User: A serine in an Asp-Ser-Leu motif, where such proteins typically carry their phosphopantetheine arm, marks my target, an acyl carrier protein from Streptomyces.

Target sequence: MWDVTFEKVLRASLRGLPDQVDLEADALLTRFGLDSLATVGLIAALEEAYAVVIPDEAVNPMNFRTPRTIWTVLSAARGEPTEAAG

Starting nanobody: QVQLQESGGGLVQAGGSLRLSCAASGSTFIFDLMGWYRQAPGKLRELVAAINSDGIADYADSVKGRFTISRDNAKNTVYLQMNSLKAEDTAVYYCNAINVEGRVFYDYWGQGTQVTVSS

Modelled complex:
């Protein structure tokens, strides 16, 4: 669903997720330490890795709870089509 | 202090329906996001559905077309209508509500309600 760069950056912001455990698209990331402070760090890391700016209005709880929603926000900031609900 | 109270869980046969409710008490504000998560044994807690204060909803792919989330802002209550239930839907379902102040998200969680789908 997402590329290797996204997986590496996202996993770097998480704690307690073993490398061999698949990161499910709808997994709740707050379980792995993705609180509001960690989310700010994740946003900065994604913006740097993809050379984009995530707008303030996209920084909201609907968008930063799971890998799927974060990937959707990042894709929109890169000018890619928003992933269709499946 | 904010408390979330879930109701509506239980045992149901595959193909059946359940409606979960979650009422928030102890707040004077409308939550920016309310939703449902679930956790099956041996799996991560995962998003089922979420709905913002404007009524815009998001669903996990595995439940899309079968589950419907709604909310009543006047009652500070979120609902999950679960139709066409499958054994794979068996999990503890947790209510979640989020209040946003600036860029800080304040999470609130219910205690969970068991949903068991038998064949």
């Amino acid at each position: 669903m997402w590329d290797v760069t996204f997986e590496k950056v996202l996993r770097a912001s998480l704690r307690g997720l073993p490398d061999q455990v698949d990161l499910e698209a709808d997994a709740l990331l707050t379980r792995f330490g993705l609180d509001s402070l960690a989310t700010v760090g994740l946003i900065a890391a994604l913006e740097e890795a993809y050379a984009v700016v995530i707008p303030d209005e996209a920084v909201n709880p609907m968008n930063f709870r799971t890998p799927r929603t974060i990937w959707t926000v990042l894709s929109a900031a890169r000018g890619e089509p928003t992933e269709a609900a499946g | 202090q904010v408390q979330l109270q879930e109701s509506g869980g239980g045992l149901v046969q595959a193909g059946g329906s359940l409606r979960l409710s979650c009422a928030a008490s102890g707040s004077t504000f409308i939550f920016d996001l309310m939703g449902w998560y679930r956790q099956a044994p041996g799996k991560l807690r995962e998003l089922v559905a979420a709905i913002n204060s404007d009524g815009i909803a998001d669903y996990a792919d595995s439940v899309k077309g079968r589950f419907t989330i709604s909310r009543d802002n006047a009652k500070n209550t979120v609902y999950l209508q679960m139709n066409s239930l499958k054994a794979e839907d068996t999990a503890v379902y947790y209510c979640n509500a989020i209040n946003v102040e600036g860029r800080v998200f304040y999470d609130y969680w219910g205690q969970g309600t068991q949903v068991t789908v038998s064949s």

How should I read the comparisons?

Model: Every structure and outcome is computed, not measured, with each effect drawn from comparing predicted interfaces. Numbering runs sequentially along each chain, without an antibody scheme. Each candidate carries nanobody substitutions and faces the incumbent, the best design so far. Initially that is the starting nanobody, which has no reliable pose.

User: Is p.Asn96Ser/p.Val100Pro a good idea or a bad idea for binding?

Model: A bad idea; predicted binding drops. These substitutions shorten one polar side chain and stiffen the backbone in CDR3. Neither design docks convincingly, so contacts offer no explanation.

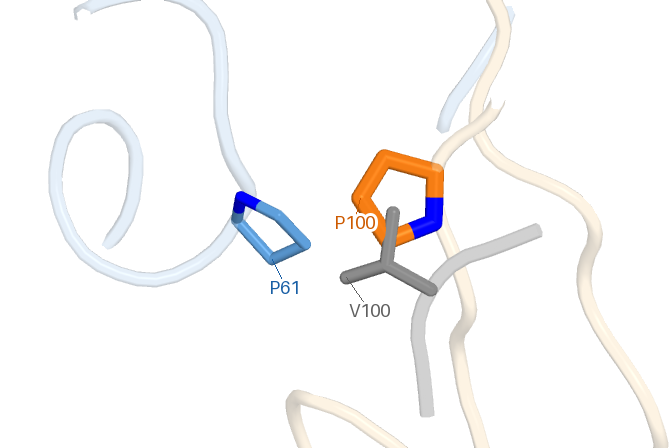
The p.Val100Pro substitution near target Pro61, with the old side chain gray, the new one orange and target residues blue. Dashes in these pictures mark polar contacts in a single prediction; the discussion ignores those that don't recur across predictions.

User: I'm deciding whether to order p.Arg103Gly/p.Asp107Leu. Does it bind better or worse than the incumbent?

Model: Worse, by prediction. CDR3 loses two charged side chains in exchange for a flexible glycine and a hydrophobic leucine. The pose remains uncertain, leaving the cause open.

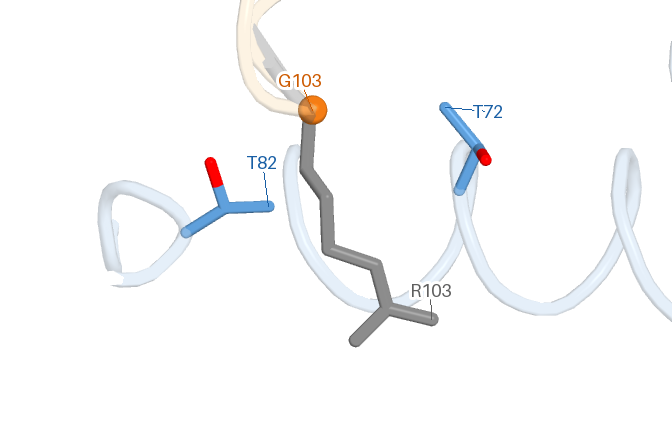
The p.Arg103Gly substitution with target Thr72 and Thr82, the old binder laid onto the new pose.

User: Suppose p.Asn52Trp/p.Phe105Lys were present. Would this be a poorer binder?

Model: Yes, a poorer one in the model. CDR2 gains a bulky ring while CDR3 trades one for a positive charge. Without a settled pose, neither can be singled out.

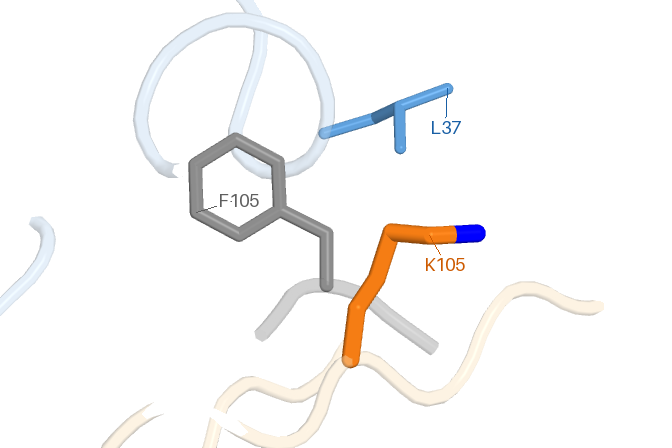
The p.Phe105Lys substitution with target Leu37, the old binder laid onto the new pose.

User: Is the p.Ala57Thr variant a stronger binder?

Model: Yes, it is predicted to be stronger, and becomes the incumbent. The nanobody now has a defined pose, although Thr57 in CDR2 makes no lasting target contact. Threonine suits extended backbone and may steady this region, but contacts do not explain the gain.

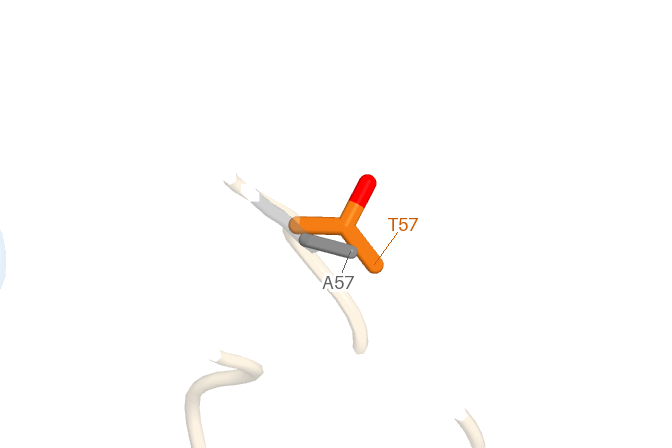
The p.Ala57Thr substitution, with no target residue close enough to draw.

User: Does p.Ala50Trp render the binder less effective?

Model: Yes, less effective, as modelled. Ala50 in CDR2 just grazes target Met62, and with tryptophan the pose becomes unreliable. There may be too little room for so large a ring.

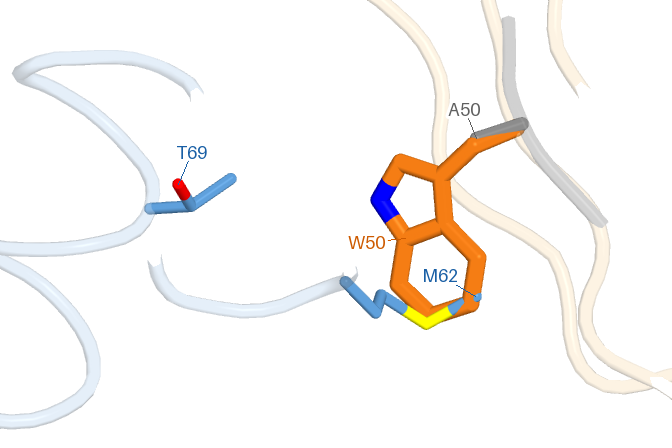
The p.Ala50Trp substitution laid onto the earlier pose, with target Met62 and Thr69.

User: What about p.Leu33Phe, good idea or bad?

Model: Bad; computed binding falls. Leu33 in CDR1 rests against Pro61 and Met62, a hydrophobic patch on a target helix. Phenylalanine is also hydrophobic, yet leaves no dependable pose, suggesting that size and shape matter here.

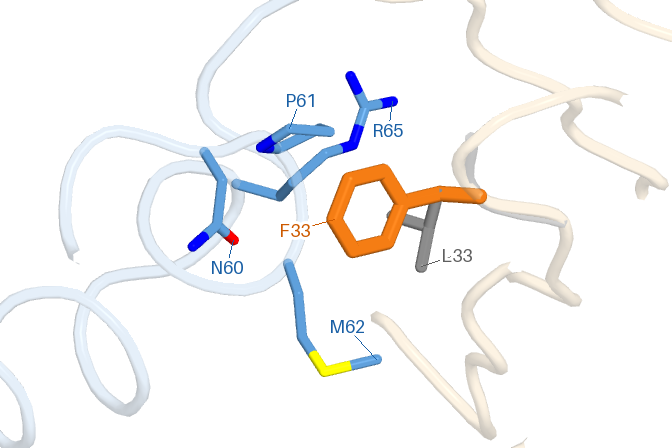
The p.Leu33Phe substitution laid onto the earlier pose, with target Asn60, Pro61, Met62 and Arg65.

User: If I order p.Phe105Lys alone, should I expect better or worse binding?

Model: Much worse, the prediction says. Phe105 in CDR3 lies against target Asn60 and Pro61, while its backbone hydrogen-bonds to target Ser36. With lysine, the docking becomes uncertain. A flexible, charged chain is probably a poor replacement for a flat ring against proline.

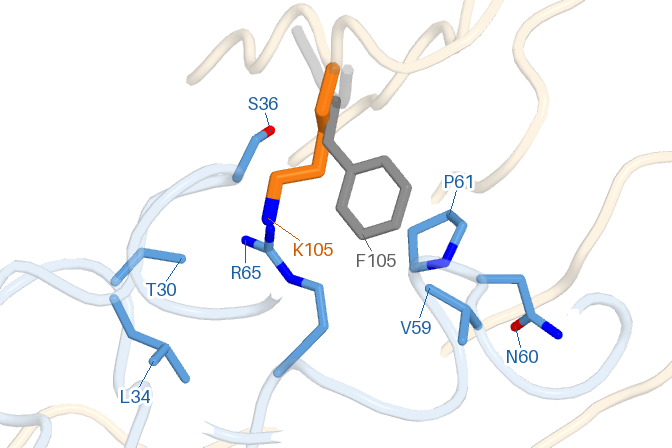
The p.Phe105Lys substitution laid onto the earlier pose, with target residues including Ser36, Asn60 and Pro61.

User: Suppose the nanobody carried p.Asn52Asp/p.Phe105Trp. Would it bind more poorly?

Model: No, it is predicted to bind far better, and both substitutions carry forward. Trp105 keeps the backbone bond to target Ser36 and the packing against Asn60 and Pro61, and now also packs against Ser36, Thr39, Val59 and Phe64. In CDR2, Asp52 only brushes target Met62, where asparagine nestled against it. Framework Ala60 also gains contact with target Asp26. The indole's wider reach is the likeliest cause, though the paired substitutions cannot be separated.

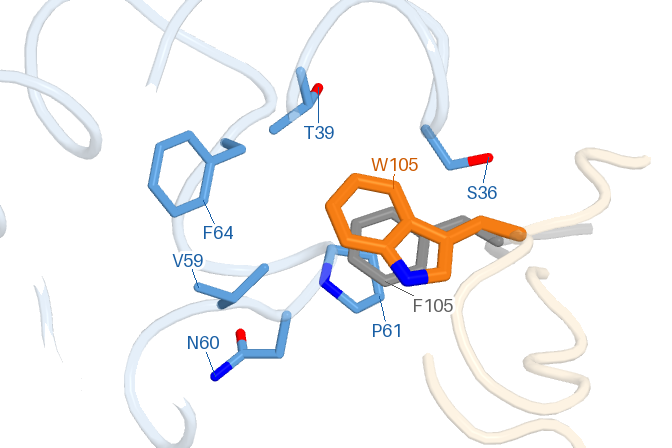
The p.Phe105Trp substitution with target Ser36, Thr39, Val59, Asn60, Pro61 and Phe64.

User: Does p.Asn99Arg/p.Arg103Ala make a stronger binder?

Model: Yes, stronger in the model, making it the new incumbent. Both positions lie in CDR3, and residue 99 has no persistent target contact either way. Arg103 hardly reaches target Ser36, whereas Ala103 hydrogen-bonds to it through the backbone. A smaller side chain may let the loop settle closer, but Arg99 could contribute indirectly.

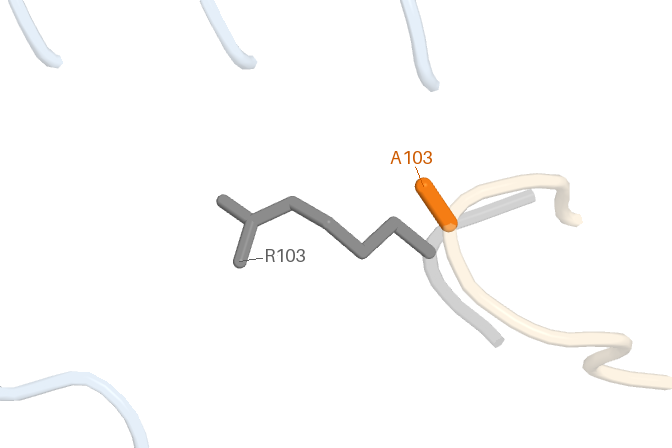
The p.Arg103Ala substitution, with no target residue close enough to draw.

User: Does p.Val104Arg/p.Trp105Ile make the binder less effective?

Model: Yes, far less effective by prediction. Ile105 merely grazes target Ser36, losing tryptophan's broad packing and backbone bond. Arg104 gives up valine's faint contact with that serine, and Ala103's bond to it disappears too. Isoleucine is hydrophobic but probably too small to span this surface.

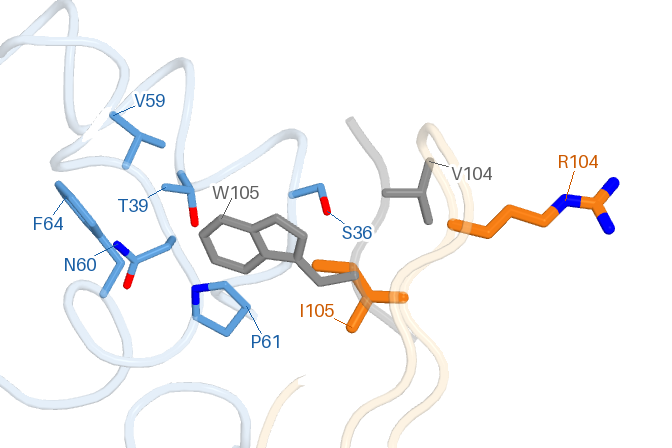
The p.Val104Arg/p.Trp105Ile substitutions with target Ser36, Thr39, Val59, Asn60, Pro61 and Phe64.

User: Good idea or bad idea: p.Asn96Tyr/p.Ile98Gln?

Model: Bad; predicted binding drops sharply. In the incumbent's CDR3, Asn96 hydrogen-bonds to Arg65 on a target loop, and Ile98 lies against that arginine and target Pro61. The candidate has no trustworthy pose. Tyrosine may crowd the arginine, and glutamine may supply poorer nonpolar packing.

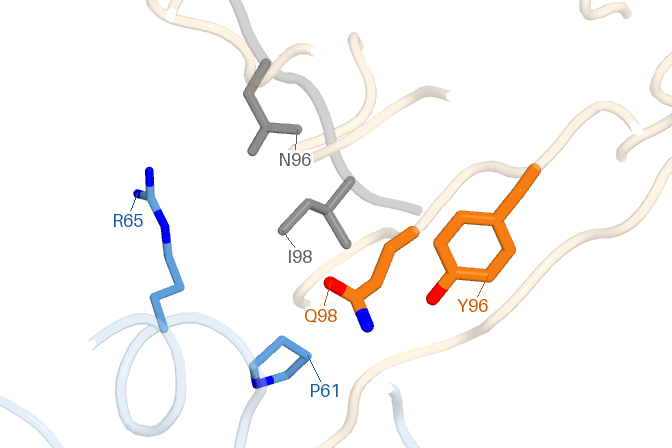
The p.Asn96Tyr/p.Ile98Gln substitutions with target Pro61 and Arg65.

User: I'm considering ordering p.Val104Gln/p.Trp105Ile. Better or worse than the incumbent?

Model: Far worse, as computed. Gln104 makes no steady contact, Ile105 only skims target Ser36, and both backbone bonds to that serine vanish. Neutral glutamine gives the same pattern as charged arginine at 104, which points toward the missing tryptophan, although both candidates also lose valine.

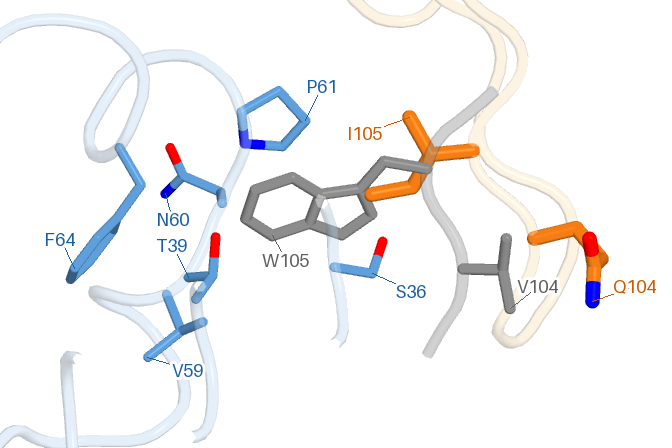
The p.Val104Gln/p.Trp105Ile substitutions with target Ser36, Thr39, Val59, Asn60, Pro61 and Phe64.

User: With p.Leu33Pro/p.Asp107Ser present, would it be a poorer binder?

Model: Yes, a much poorer one in the prediction. The incumbent's Leu33 covers target Pro61 and Met62, and Asp107 in CDR3 forms a salt bridge with target Arg65. The candidate cannot be placed with confidence. Proline may distort the backbone, and serine cannot supply the negative charge; either could be responsible.

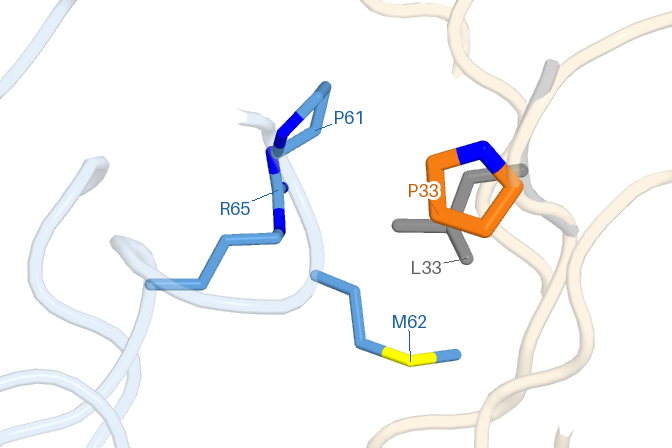
The p.Leu33Pro substitution laid onto the earlier pose, with target Pro61, Met62 and Arg65.

User: Is p.Ile56Gln/p.Trp105Asn a stronger binder?

Model: No, it is modelled as far weaker. Residue 56 in CDR2 just brushes target Met62 either way. Small, polar Asn105 retains only glancing contact with target Ser36 and Pro61. Nanobody Asp52 moves against target Met62, but framework Tyr37 loses its hydrogen bond to target Arg65. Losing the indole's packing probably dominates.

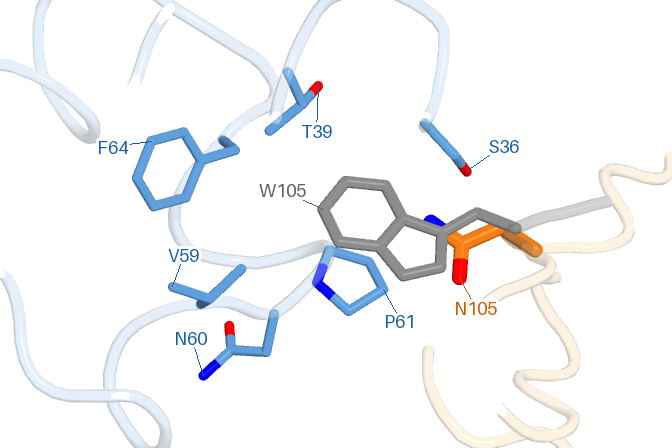
The p.Trp105Asn substitution with target Ser36, Thr39, Val59, Asn60, Pro61 and Phe64.

User: Does p.Val104Phe/p.Asp107Asn render it less effective?

Model: Yes, predicted binding is much weaker. Phe104, like valine, scarcely meets target Ser36. Asn107 resembles aspartate in shape but lacks its charge, and the salt bridge to target Arg65 disappears. Nanobody Asp58 pairs with that arginine instead and leaves target Met62, while nanobody Ile98 loses its packing against the arginine. The charge at 107 seems to hold this arrangement together, though phenylalanine may share the blame.

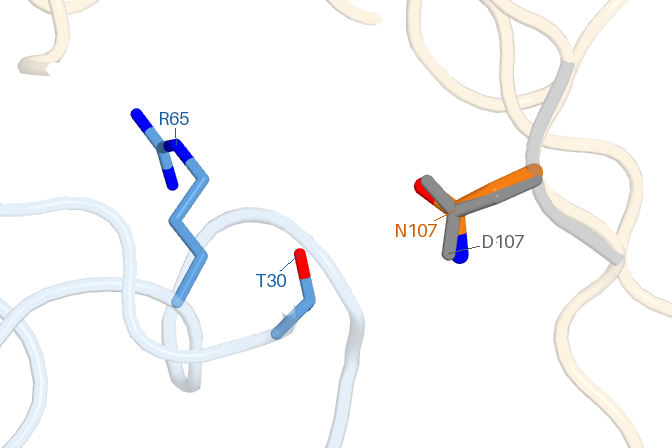
The p.Asp107Asn substitution with target Thr30 and Arg65.

User: And p.Asn96Tyr/p.Ile98Leu, good idea or bad?

Model: Bad; expected binding falls steeply. Where Asn96 bonds to target Arg65 and Ile98 contacts target Pro61 and Arg65, the candidate has no secure pose. Keeping 98 hydrophobic does not rescue it, casting suspicion on Tyr96, though isoleucine's particular shape may also matter.

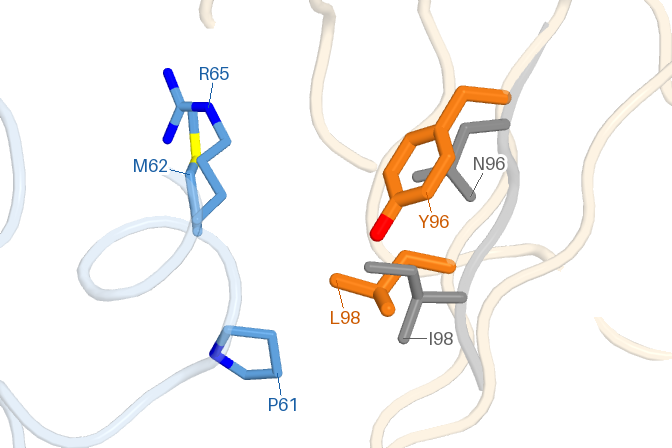
The p.Asn96Tyr/p.Ile98Leu substitutions with target Pro61, Met62 and Arg65.

User: Which design comes out best, and what does this target want?

Model: The best carries p.Asn52Asp/p.Ala57Thr/p.Asn99Arg/p.Arg103Ala/p.Phe105Trp. It has a confidently modelled interface and far better predicted binding than the start.

Final sequence: QVQLQESGGGLVQAGGSLRLSCAASGSTFIFDLMGWYRQAPGKLRELVAAIDSDGITDYADSVKGRFTISRDNAKNTVYLQMNSLKAEDTAVYYCNAIRVEGAVWYDYWGQGTQVTVSS

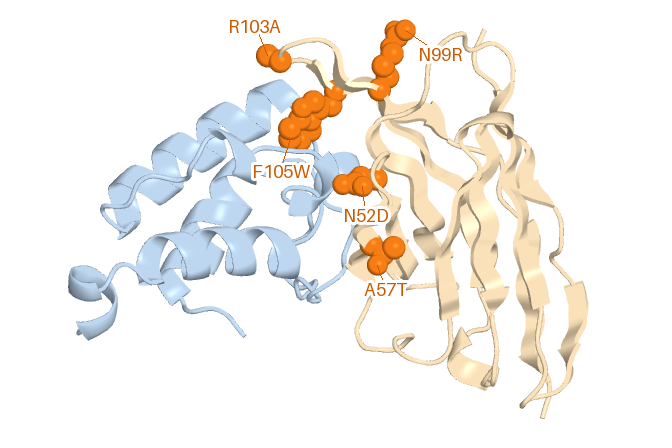
The whole final complex, target pale blue and binder pale orange, with side chains that differ from the start as orange spheres.

The predictions favor a large aromatic at nanobody position 105, with tryptophan spanning target Ser36, Thr39, Val59, Asn60, Pro61 and Phe64. Backbone bonds from Trp105 and the small Ala103 hold target Ser36. Target Arg65 is best met by negatively charged Asp107, with hydrogen bonds from Asn96 and Tyr37. Aliphatic Leu33, Ile98 and Val100 cover target Pro61, and Leu33 also reaches Met62. Nanobody Asp58 lies against that methionine and pairs with target Arg68.

The framework contributes too, though no candidate alters it. Its Tyr37, Arg45 and Trp109 surround target Leu28, Leu44 meets target Phe32, and the backbones of Arg45 and Leu47 bond to those of target Leu28 and Asp26.

The predictions disfavor lysine, isoleucine or asparagine at 105, tryptophan at 50, phenylalanine or proline at 33, tyrosine at 96, and losing the charge at 107, though several of these appear only in paired substitutions.